# Designing a minibinder for a DUF4365 protein

The target is a bacterial DUF4365 domain-containing protein.

Target sequence: MDTSQLEHIAEDHICSRLQQHGILVAKPKFDILGTDLLAFTDMKDGIKFCRIQSKGRSLLSSASSNVTIAKNHVSSGFIVFLYLVFCESDQRLYVFFESDIQQWSTNSKQKEYKLSISATTAKENLKHYEYDASKGKLIKAVIANAEASGEFHRLIYGCVSATLPPMVGAAFGTVINQND

Starting binder: QRRERREFWRRFNEEFNDVMDEFMARMEAAQASGGSSSSELRQIHRDFVAQMRRLFRKYRPAFAELLARQARQ

The two are predicted to dock like this:
């Protein structure tokens, strides 16, 4: 099973677990800032969310693997999930927040964080990052501390800028920074 | 129970992406008509924000009701 298939399987598991905490999840069609899923909670005064990147890796036929994350995607409102297949009967879900990702090694030439994964040590080395209900509560706290409009405006500005001519992106950027 | 939540997710995703698609289509149309005034872009943005708020007003209570019903089962 390739990494793309594993990442879609992971997204289903992530959504199910977040829903158990009352978190709404969207899978956007756009691929901006490493975003596979958006997670929202109750918002009385705006749209608050976090961005989620889903990574899938298999250790069935390989003794090692790695995960890379672009440094410019990482912010306090960004979360990485790792779905890791150890064997047919043993798959685990891990979650990493901004401060966790910032402790990964760096690839300065490619501007990435890198997590190296060994089949023999991964369960011990990653044990504190395994998803459980307490991690769902932390995700709700990440969303609650997000600025109501800041990250959402950044995402839609990114969509416009990636899709339309630079002049339109710049004009739209001016519009979203002004009140009517 | 999980199947119901997955179907809820499918419907929410569809409507979320419909709002995004309409926004981008209007932005593209504005660009194609020979240059967008700030008032036109502002209206497109305001309509998008309003549509997103309506989407969440619809889906948050529906999601809460789904979870409450499942808790009673």
């Amino acid at each position: 099973m390739d990494t793309s298939q594993l990442e879609h399987i992971a997204e289903d598991h992530i959504c199910s677990r977040l829903q158990q905490h009352g978190i709404l999840v969207a899978k956007p069609k756009f691929d901006i800032l490493g975003t596979d899923l958006l997670a929202f909670t109750d918002m009385k005064d705006g749209i608050k969310f976090c961005r989620i990147q889903s990574k899938g890796r298999s250790l069935l036929s390989s003794a090692s693997s790695n995960v890379t994350i672009a440094k410019n995607h990482v912010s306090s409102g960004f979360i990485v999930f790792l779905y890791l297949v150890f064997c047919e009967s043993d798959q685990r879900l891990y979650v990493f927040f901004e401060s966790d990702i910032q402790q990964w090694s760096t690839n300065s030439k490619q501007k990435e964080y890198k997590l190296s994964i060994s089949a023999t040590t991964a369960k011990e080395n990653l044990k504190h990052y395994e998803y459980d209900a307490s991690k769902g509560k932390l995700i709700k706290a990440v969303i609650a501390n997000a600025e109501a409009s800041g990250e959402f405006h950044r995402l839609i500005y990114g969509c416009v800028s990636a899709t339309l001519p630079p002049m339109v992106g710049a004009a739209f950027g001016t519009v979203i920074n002004q009140n009517d | 129970q999980r199947r119901e939540r997955r179907e809820f997710w499918r419907r929410f995703n569809e409507e979320f992406n419909d709002v995004m698609d309409e926004f981008m289509a209007r932005m593209e149309a504005a660009q194609a008509s020979g240059g967008s005034s700030s008032s036109e872009l502002r209206q497109i943005h305001r309509d998008f924000v309003a549509q997103m708020r309506r989407l969440f007003r619809k889906y948050r209570p529906a999601f809460a009701e789904l979870l409450a019903r499942q808790a009673r089962q």

All structures and binding effects here are computed rather than measured.

## Variant 1

Suppose F12Y, N17R, M20L and L67M are introduced into the binder. In helix 1, F12 touches target strand L24–A26, N17 hydrogen-bonds to the target backbone at K27 and K29, and M20 meets target F30 and I156. In helix 2, L67 grazes target Q19 and G22. What happens to binding?

It probably weakens greatly, so the parent stays. The variant cannot be placed reliably, leaving the cause unclear.

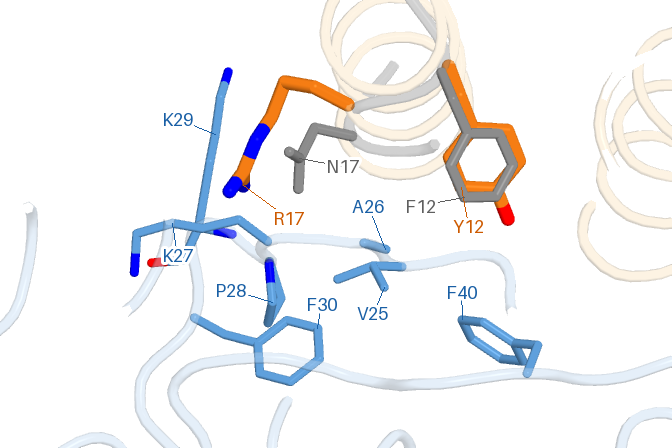
N17R and F12Y overlaid on the parent's pose, with old side chains gray, new ones orange and target V25–F30 blue. Here and below, any dashes link polar atoms that lie close in one sampled model; the text counts only contacts that most of the models share.

## Variant 2

In helix 2, R60 touches target L24, hydrogen-bonds to T41's backbone and salt-bridges D42, while binder L67 grazes target Q19 and G22. Is the R60F/L67R variant the better binder?

Yes, it is predicted better and becomes the parent. F60 lies against target L24 and F40–D42, and R67 hydrogen-bonds to the target backbone at Q19 and Q20. Aromatic packing, the new bonds or both may outweigh the lost salt bridge.

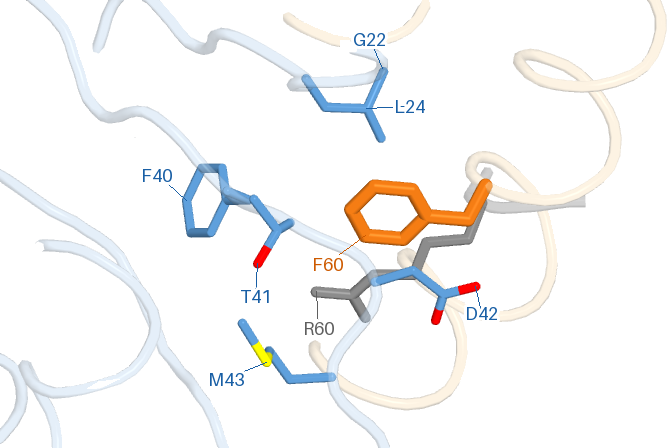
R60F beside target L24 and F40–M43.

## Variant 3

Binder N13 and N17 hydrogen-bond to the target's K27–K29 loop, while L41 and R42 in helix 2 touch target F172 and V175, respectively. Would N13D, N17W, L41A and R42F cost the binder its grip?

Yes, the predicted grip loosens sharply. The bonds to target K27 survive, but position 17 loses its bond to K29, and neighbouring packing recedes. Helix 1 may fit the loop less well, though no change is isolated.

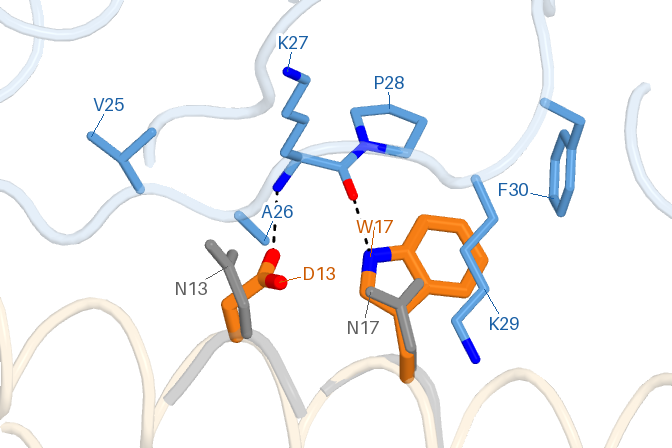
N17W and N13D beside target V25–F30.

## Variant 4

E28 in helix 1 touches target L164, and binder R67 bonds to the backbone of target Q19 and Q20. Do E28Q and R67W weaken or strengthen binding?

They are predicted to weaken it. Q28 only grazes the target, and W67 touches target Q19 and Q20 without hydrogen bonds, a plausible source of the loss.

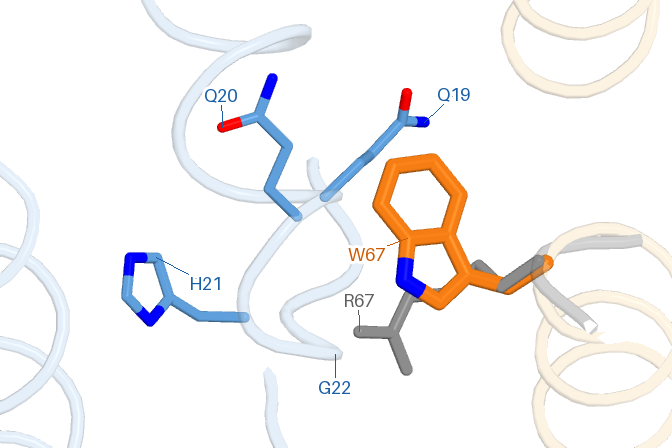
R67W beside target Q19–G22.

## Variant 5

In helix 1, M24 touches target C159, V160 and T163, and Q31 meets target P165 and V168. In helix 2, S38 grazes target V175, and F60 covers target L24 and F40–D42. M24E, Q31K, S38R and F60L: good idea or bad?

Bad, as predicted binding drops steeply. E24 keeps only target V160, L60 keeps only target D42, and K31 and R38 find no lasting partner. Losing the aromatic packing probably contributes.

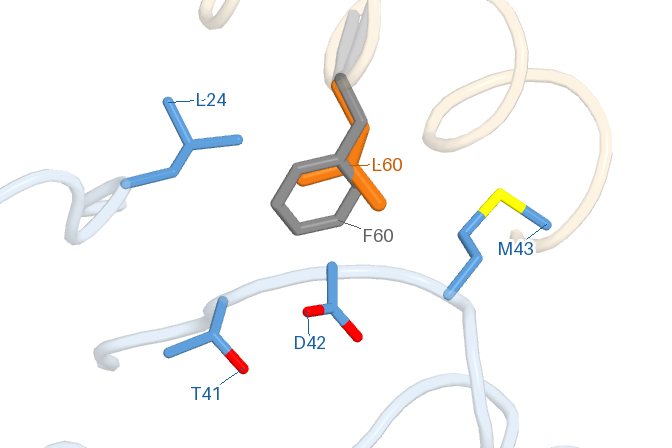
F60L near target L24 and D42, with the parent overlaid on the new pose.

## Variant 6

Suppose R5Y and F48L are introduced. R5 in helix 1 brushes target S16 and Q19, and F48 in helix 2 rests on target F152 and I156. What happens to binding?

Little change is predicted, and the parent stays. Y5 remains marginal and L48 keeps both partners, suggesting that position 48 can manage without a ring.

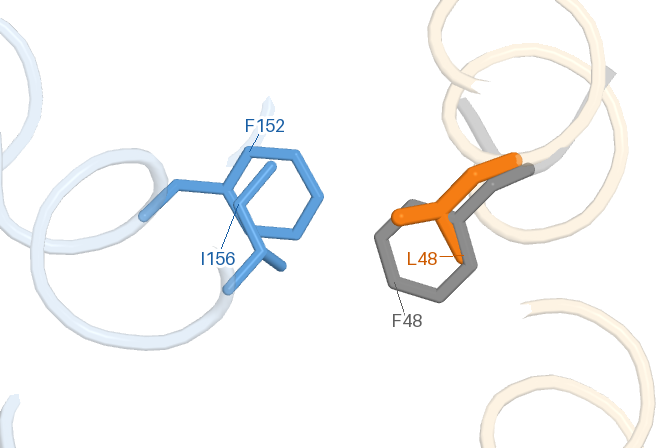
F48L beside target F152 and I156.

## Variant 7

In helix 1, F16 nestles among target A26, P28, L38 and F40, and E28 touches target L164. Is the F16R/E28R variant the better binder?

No, it is predicted far worse, with no dependable bound structure. Putting a charge into F16's hydrophobic site is a likely cause, although E28R may contribute.

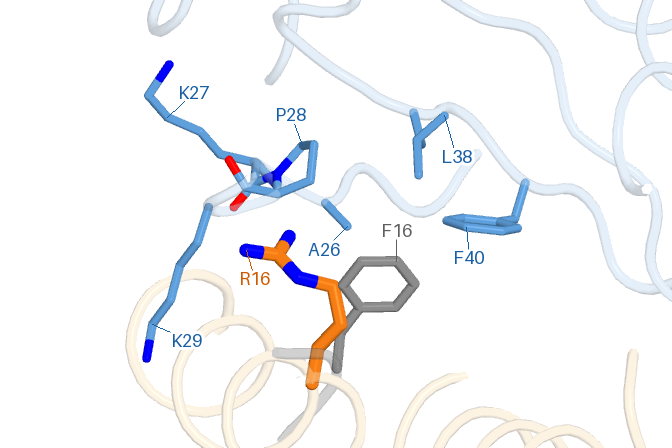
F16R overlaid on the parent's pose near target A26, P28, L38 and F40.

## Variant 8

In helix 2, F48 touches target F152 and I156, and F63 covers target Q19 and G22–L24. Would the F48Y/F63Y variant lose grip?

Yes, its modelled grip loosens greatly. Y48 keeps its partners, while Y63 gains a bond to target Q19's backbone and binder R67 loses one. Either added hydroxyl could be costly to bury, but the contacts hardly explain so large a drop.

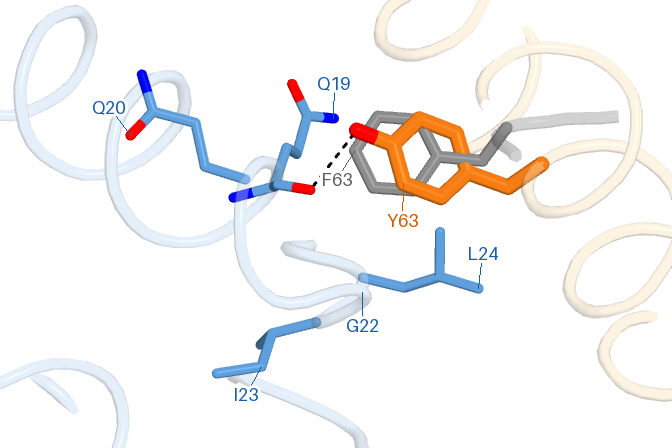
F63Y beside target Q19 and G22–L24.

## Variant 9

Binder F12 lies along target L24–A26, and F63 covers target Q19 and G22–L24. Do F12W and F63V weaken or strengthen the grip?

Neither: the predicted grip is essentially unchanged, and the parent stays. W12 reaches target F40 and bonds to V25's backbone, while V63 loses target I23 and binder R67 loses a hydrogen bond. Gains and losses may cancel.

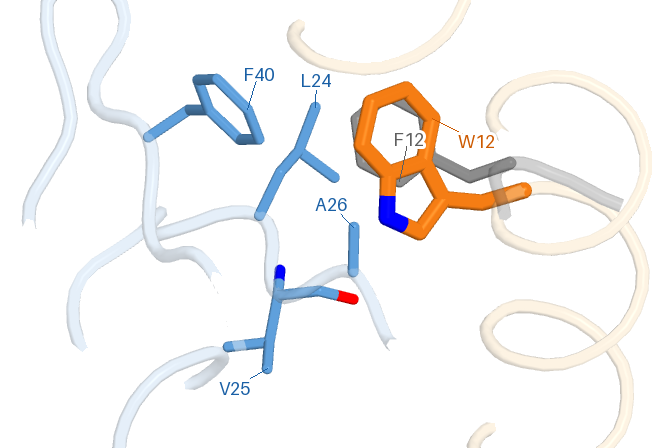
F12W beside target L24–A26 and F40.

## Variant 10

In helix 1, F12 touches target L24–A26, and M27 touches target V160 and F172. F12M with M27R: good idea or bad?

Bad, as computed binding falls sharply. M12 loses target V25, and R27 trades its hydrophobic partners for target Y157. Poorer nonpolar packing at either site may be responsible.

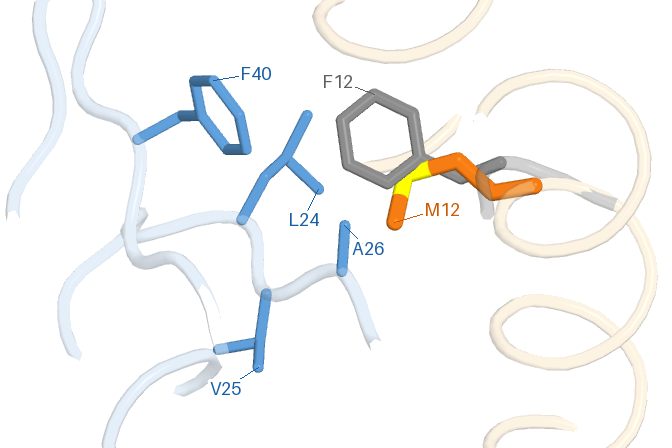
F12M beside target L24–A26 and F40.

## Variant 11

Suppose M24E and F63Q are introduced. Binder M24 touches target C159, V160 and T163, and F63 covers target Q19 and G22–L24. What happens to binding?

It is predicted to improve, and this variant becomes the parent. Q63 hydrogen-bonds to target I23's backbone, E24 keeps target V160, and binder R5 regains bonds to target S16 and Q19. An amide plausibly suits this loop's backbone, though neither change is tested alone.

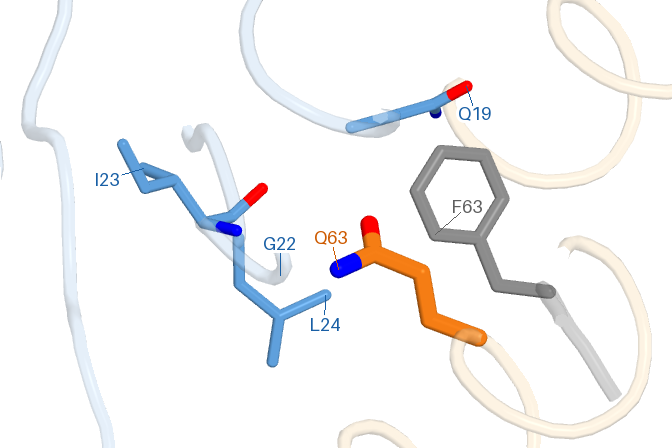
F63Q beside target Q19 and G22–L24.

## Variant 12

In helix 2, V49 touches target V175, and F56 meets target L24, F40, I47, F172 and I176. Is the V49D/F56L variant the better binder?

No, it is predicted comparable, so the parent stays. D49 grazes target I47, and L56 retains target F40 and I47, perhaps the partners that matter most.

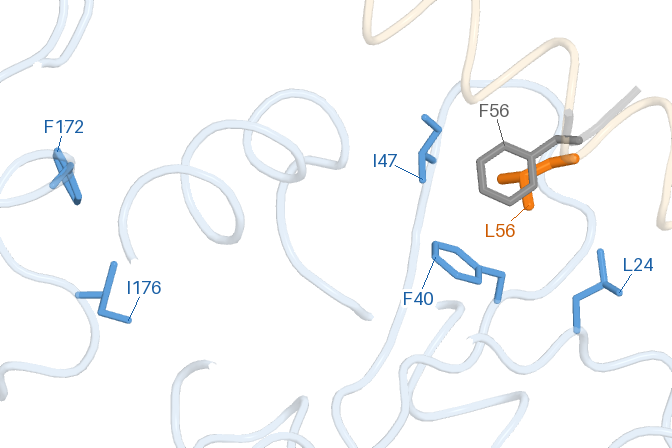
F56L among target L24, F40, I47, F172 and I176.

## Variant 13

In helix 1, W9 touches target E11 and C15 and bonds to V25's backbone, N13 bonds to target K27's backbone, and M20 meets target F30 and I156. Binder F56 covers the patch around target F40 and I47. Would W9Q, N13Q, M20E and F56L loosen the grip?

No, the predicted grip tightens, making this the parent. Q9 and Q13 preserve the backbone bonds, and Q9 adds a bond to target Q19. E20 bonds to target K29's backbone, while binder E24 salt-bridges its side chain. L56 keeps target F40 and I47. The richer polar network may explain the combined gain.

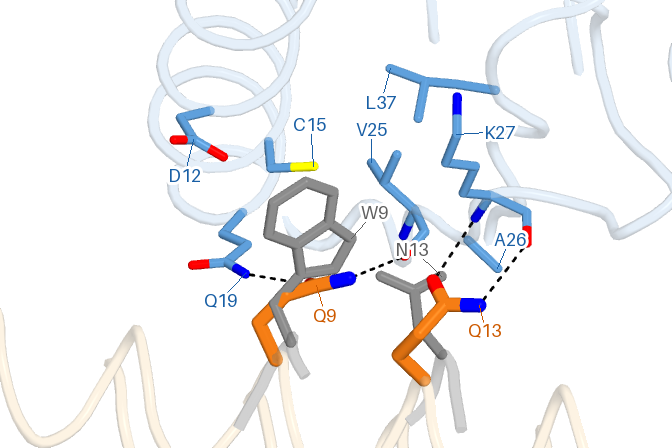
W9Q and N13Q beside target Q19 and V25–K27.

## Variant 14

F23 in helix 1 touches target I156 and V160. In helix 2, M52 rests on target I47, binder V49 brushes it, and Q51 has no lasting partner. Do F23W, V49D, Q51S and M52L weaken or strengthen binding?

Neither, by prediction, so the parent stays. The binder shifts: W23 meets target F30, Y157 and F172, D49 bonds to the target backbone at F152 and H153, and L52 adds target F40 and F152. S51 stays free. The new arrangement seems an even trade.

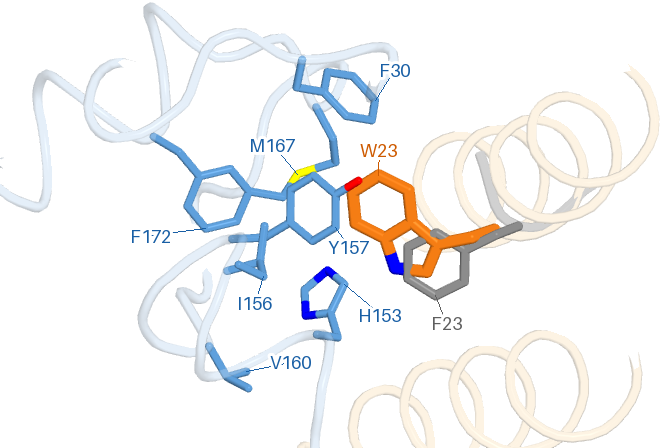
F23W among target F30, I156, Y157, V160 and F172.

## Variant 15

Binder Q9 bonds to target Q19 and V25, and Q13 to target K27. M27 touches target V160 and L164, and R67 touches target Q20. Q9F, Q13D, M27Y and R67Y: good idea or bad?

Bad, as expected binding drops greatly. D13 keeps its bond, Y27 meets target Y157, V160 and S161, and Y67 bonds to target Q19. F9, however, cannot make glutamine's hydrogen bonds. That loss may matter, as may aspartate at 13, which also appears in variant 3.

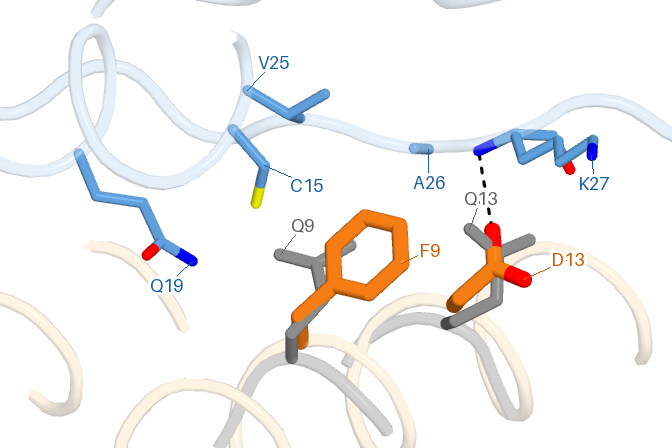
Q9F and Q13D beside target C15, Q19 and V25–K27.

## Variant 16

Suppose E28K and V49D are introduced. Binder E28 now has no lasting partner, and V49 grazes target I47. What happens to binding?

Little change is predicted, and the parent stays. K28 remains free, while the binder shifts and D49 hydrogen-bonds to target F152 and H153. The cost of stripping water from aspartate may offset those bonds.

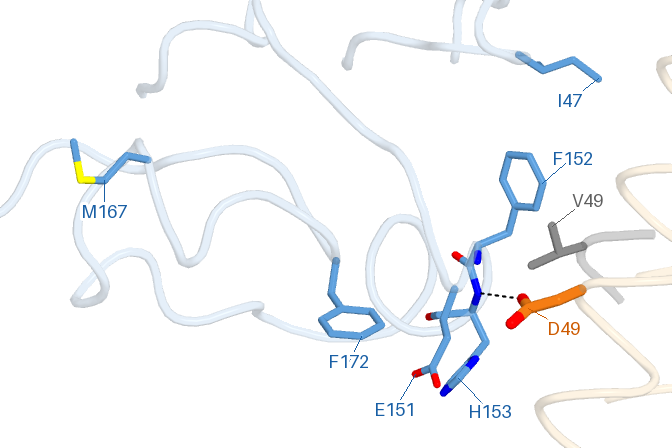
V49D beside target I47 and E151–H153.

## What this target wants

The best design is variant 13, predicted to bind far better than the start. It carries W9Q, N13Q, M20E, M24E, F56L, R60F, F63Q and L67R.

Final binder: QRRERREFQRRFQEEFNDVEDEFEARMEAAQASGGSSSSELRQIHRDFVAQMRRLLRKYFPAQAELRARQARQ

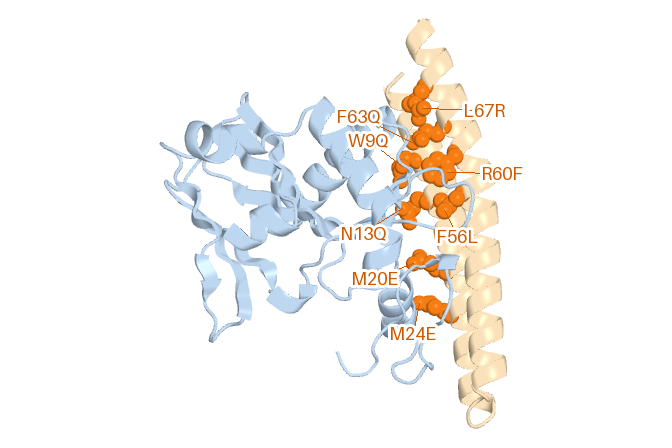
The final complex, with the target pale blue, the binder pale orange and changed side chains as orange spheres.

Because the changes come in groups, preferences at single positions are inferences. The predictions favor a hydrophobic centre, with binder F12, F16 and F60 over the target strands bearing L24, A26 and F40. Leucine or phenylalanine serves at 48 and 56, and nonpolar F23 and M27 cover the area around target V160.

Around that centre, they favor glutamines at 9, 13 and 63 that bond to the target backbone, acidic residues at 20, 21 and 24 around target K29, and arginine at 67 beside target Q20.

They disfavor variants with arginine at hydrophobic positions 16 or 27, aspartate at 13, bulky replacements for N17, aromatics at 67, or no ring at 12 or 60. Extra hydrogen bonds, such as those from binder D49, do not guarantee better predicted binding.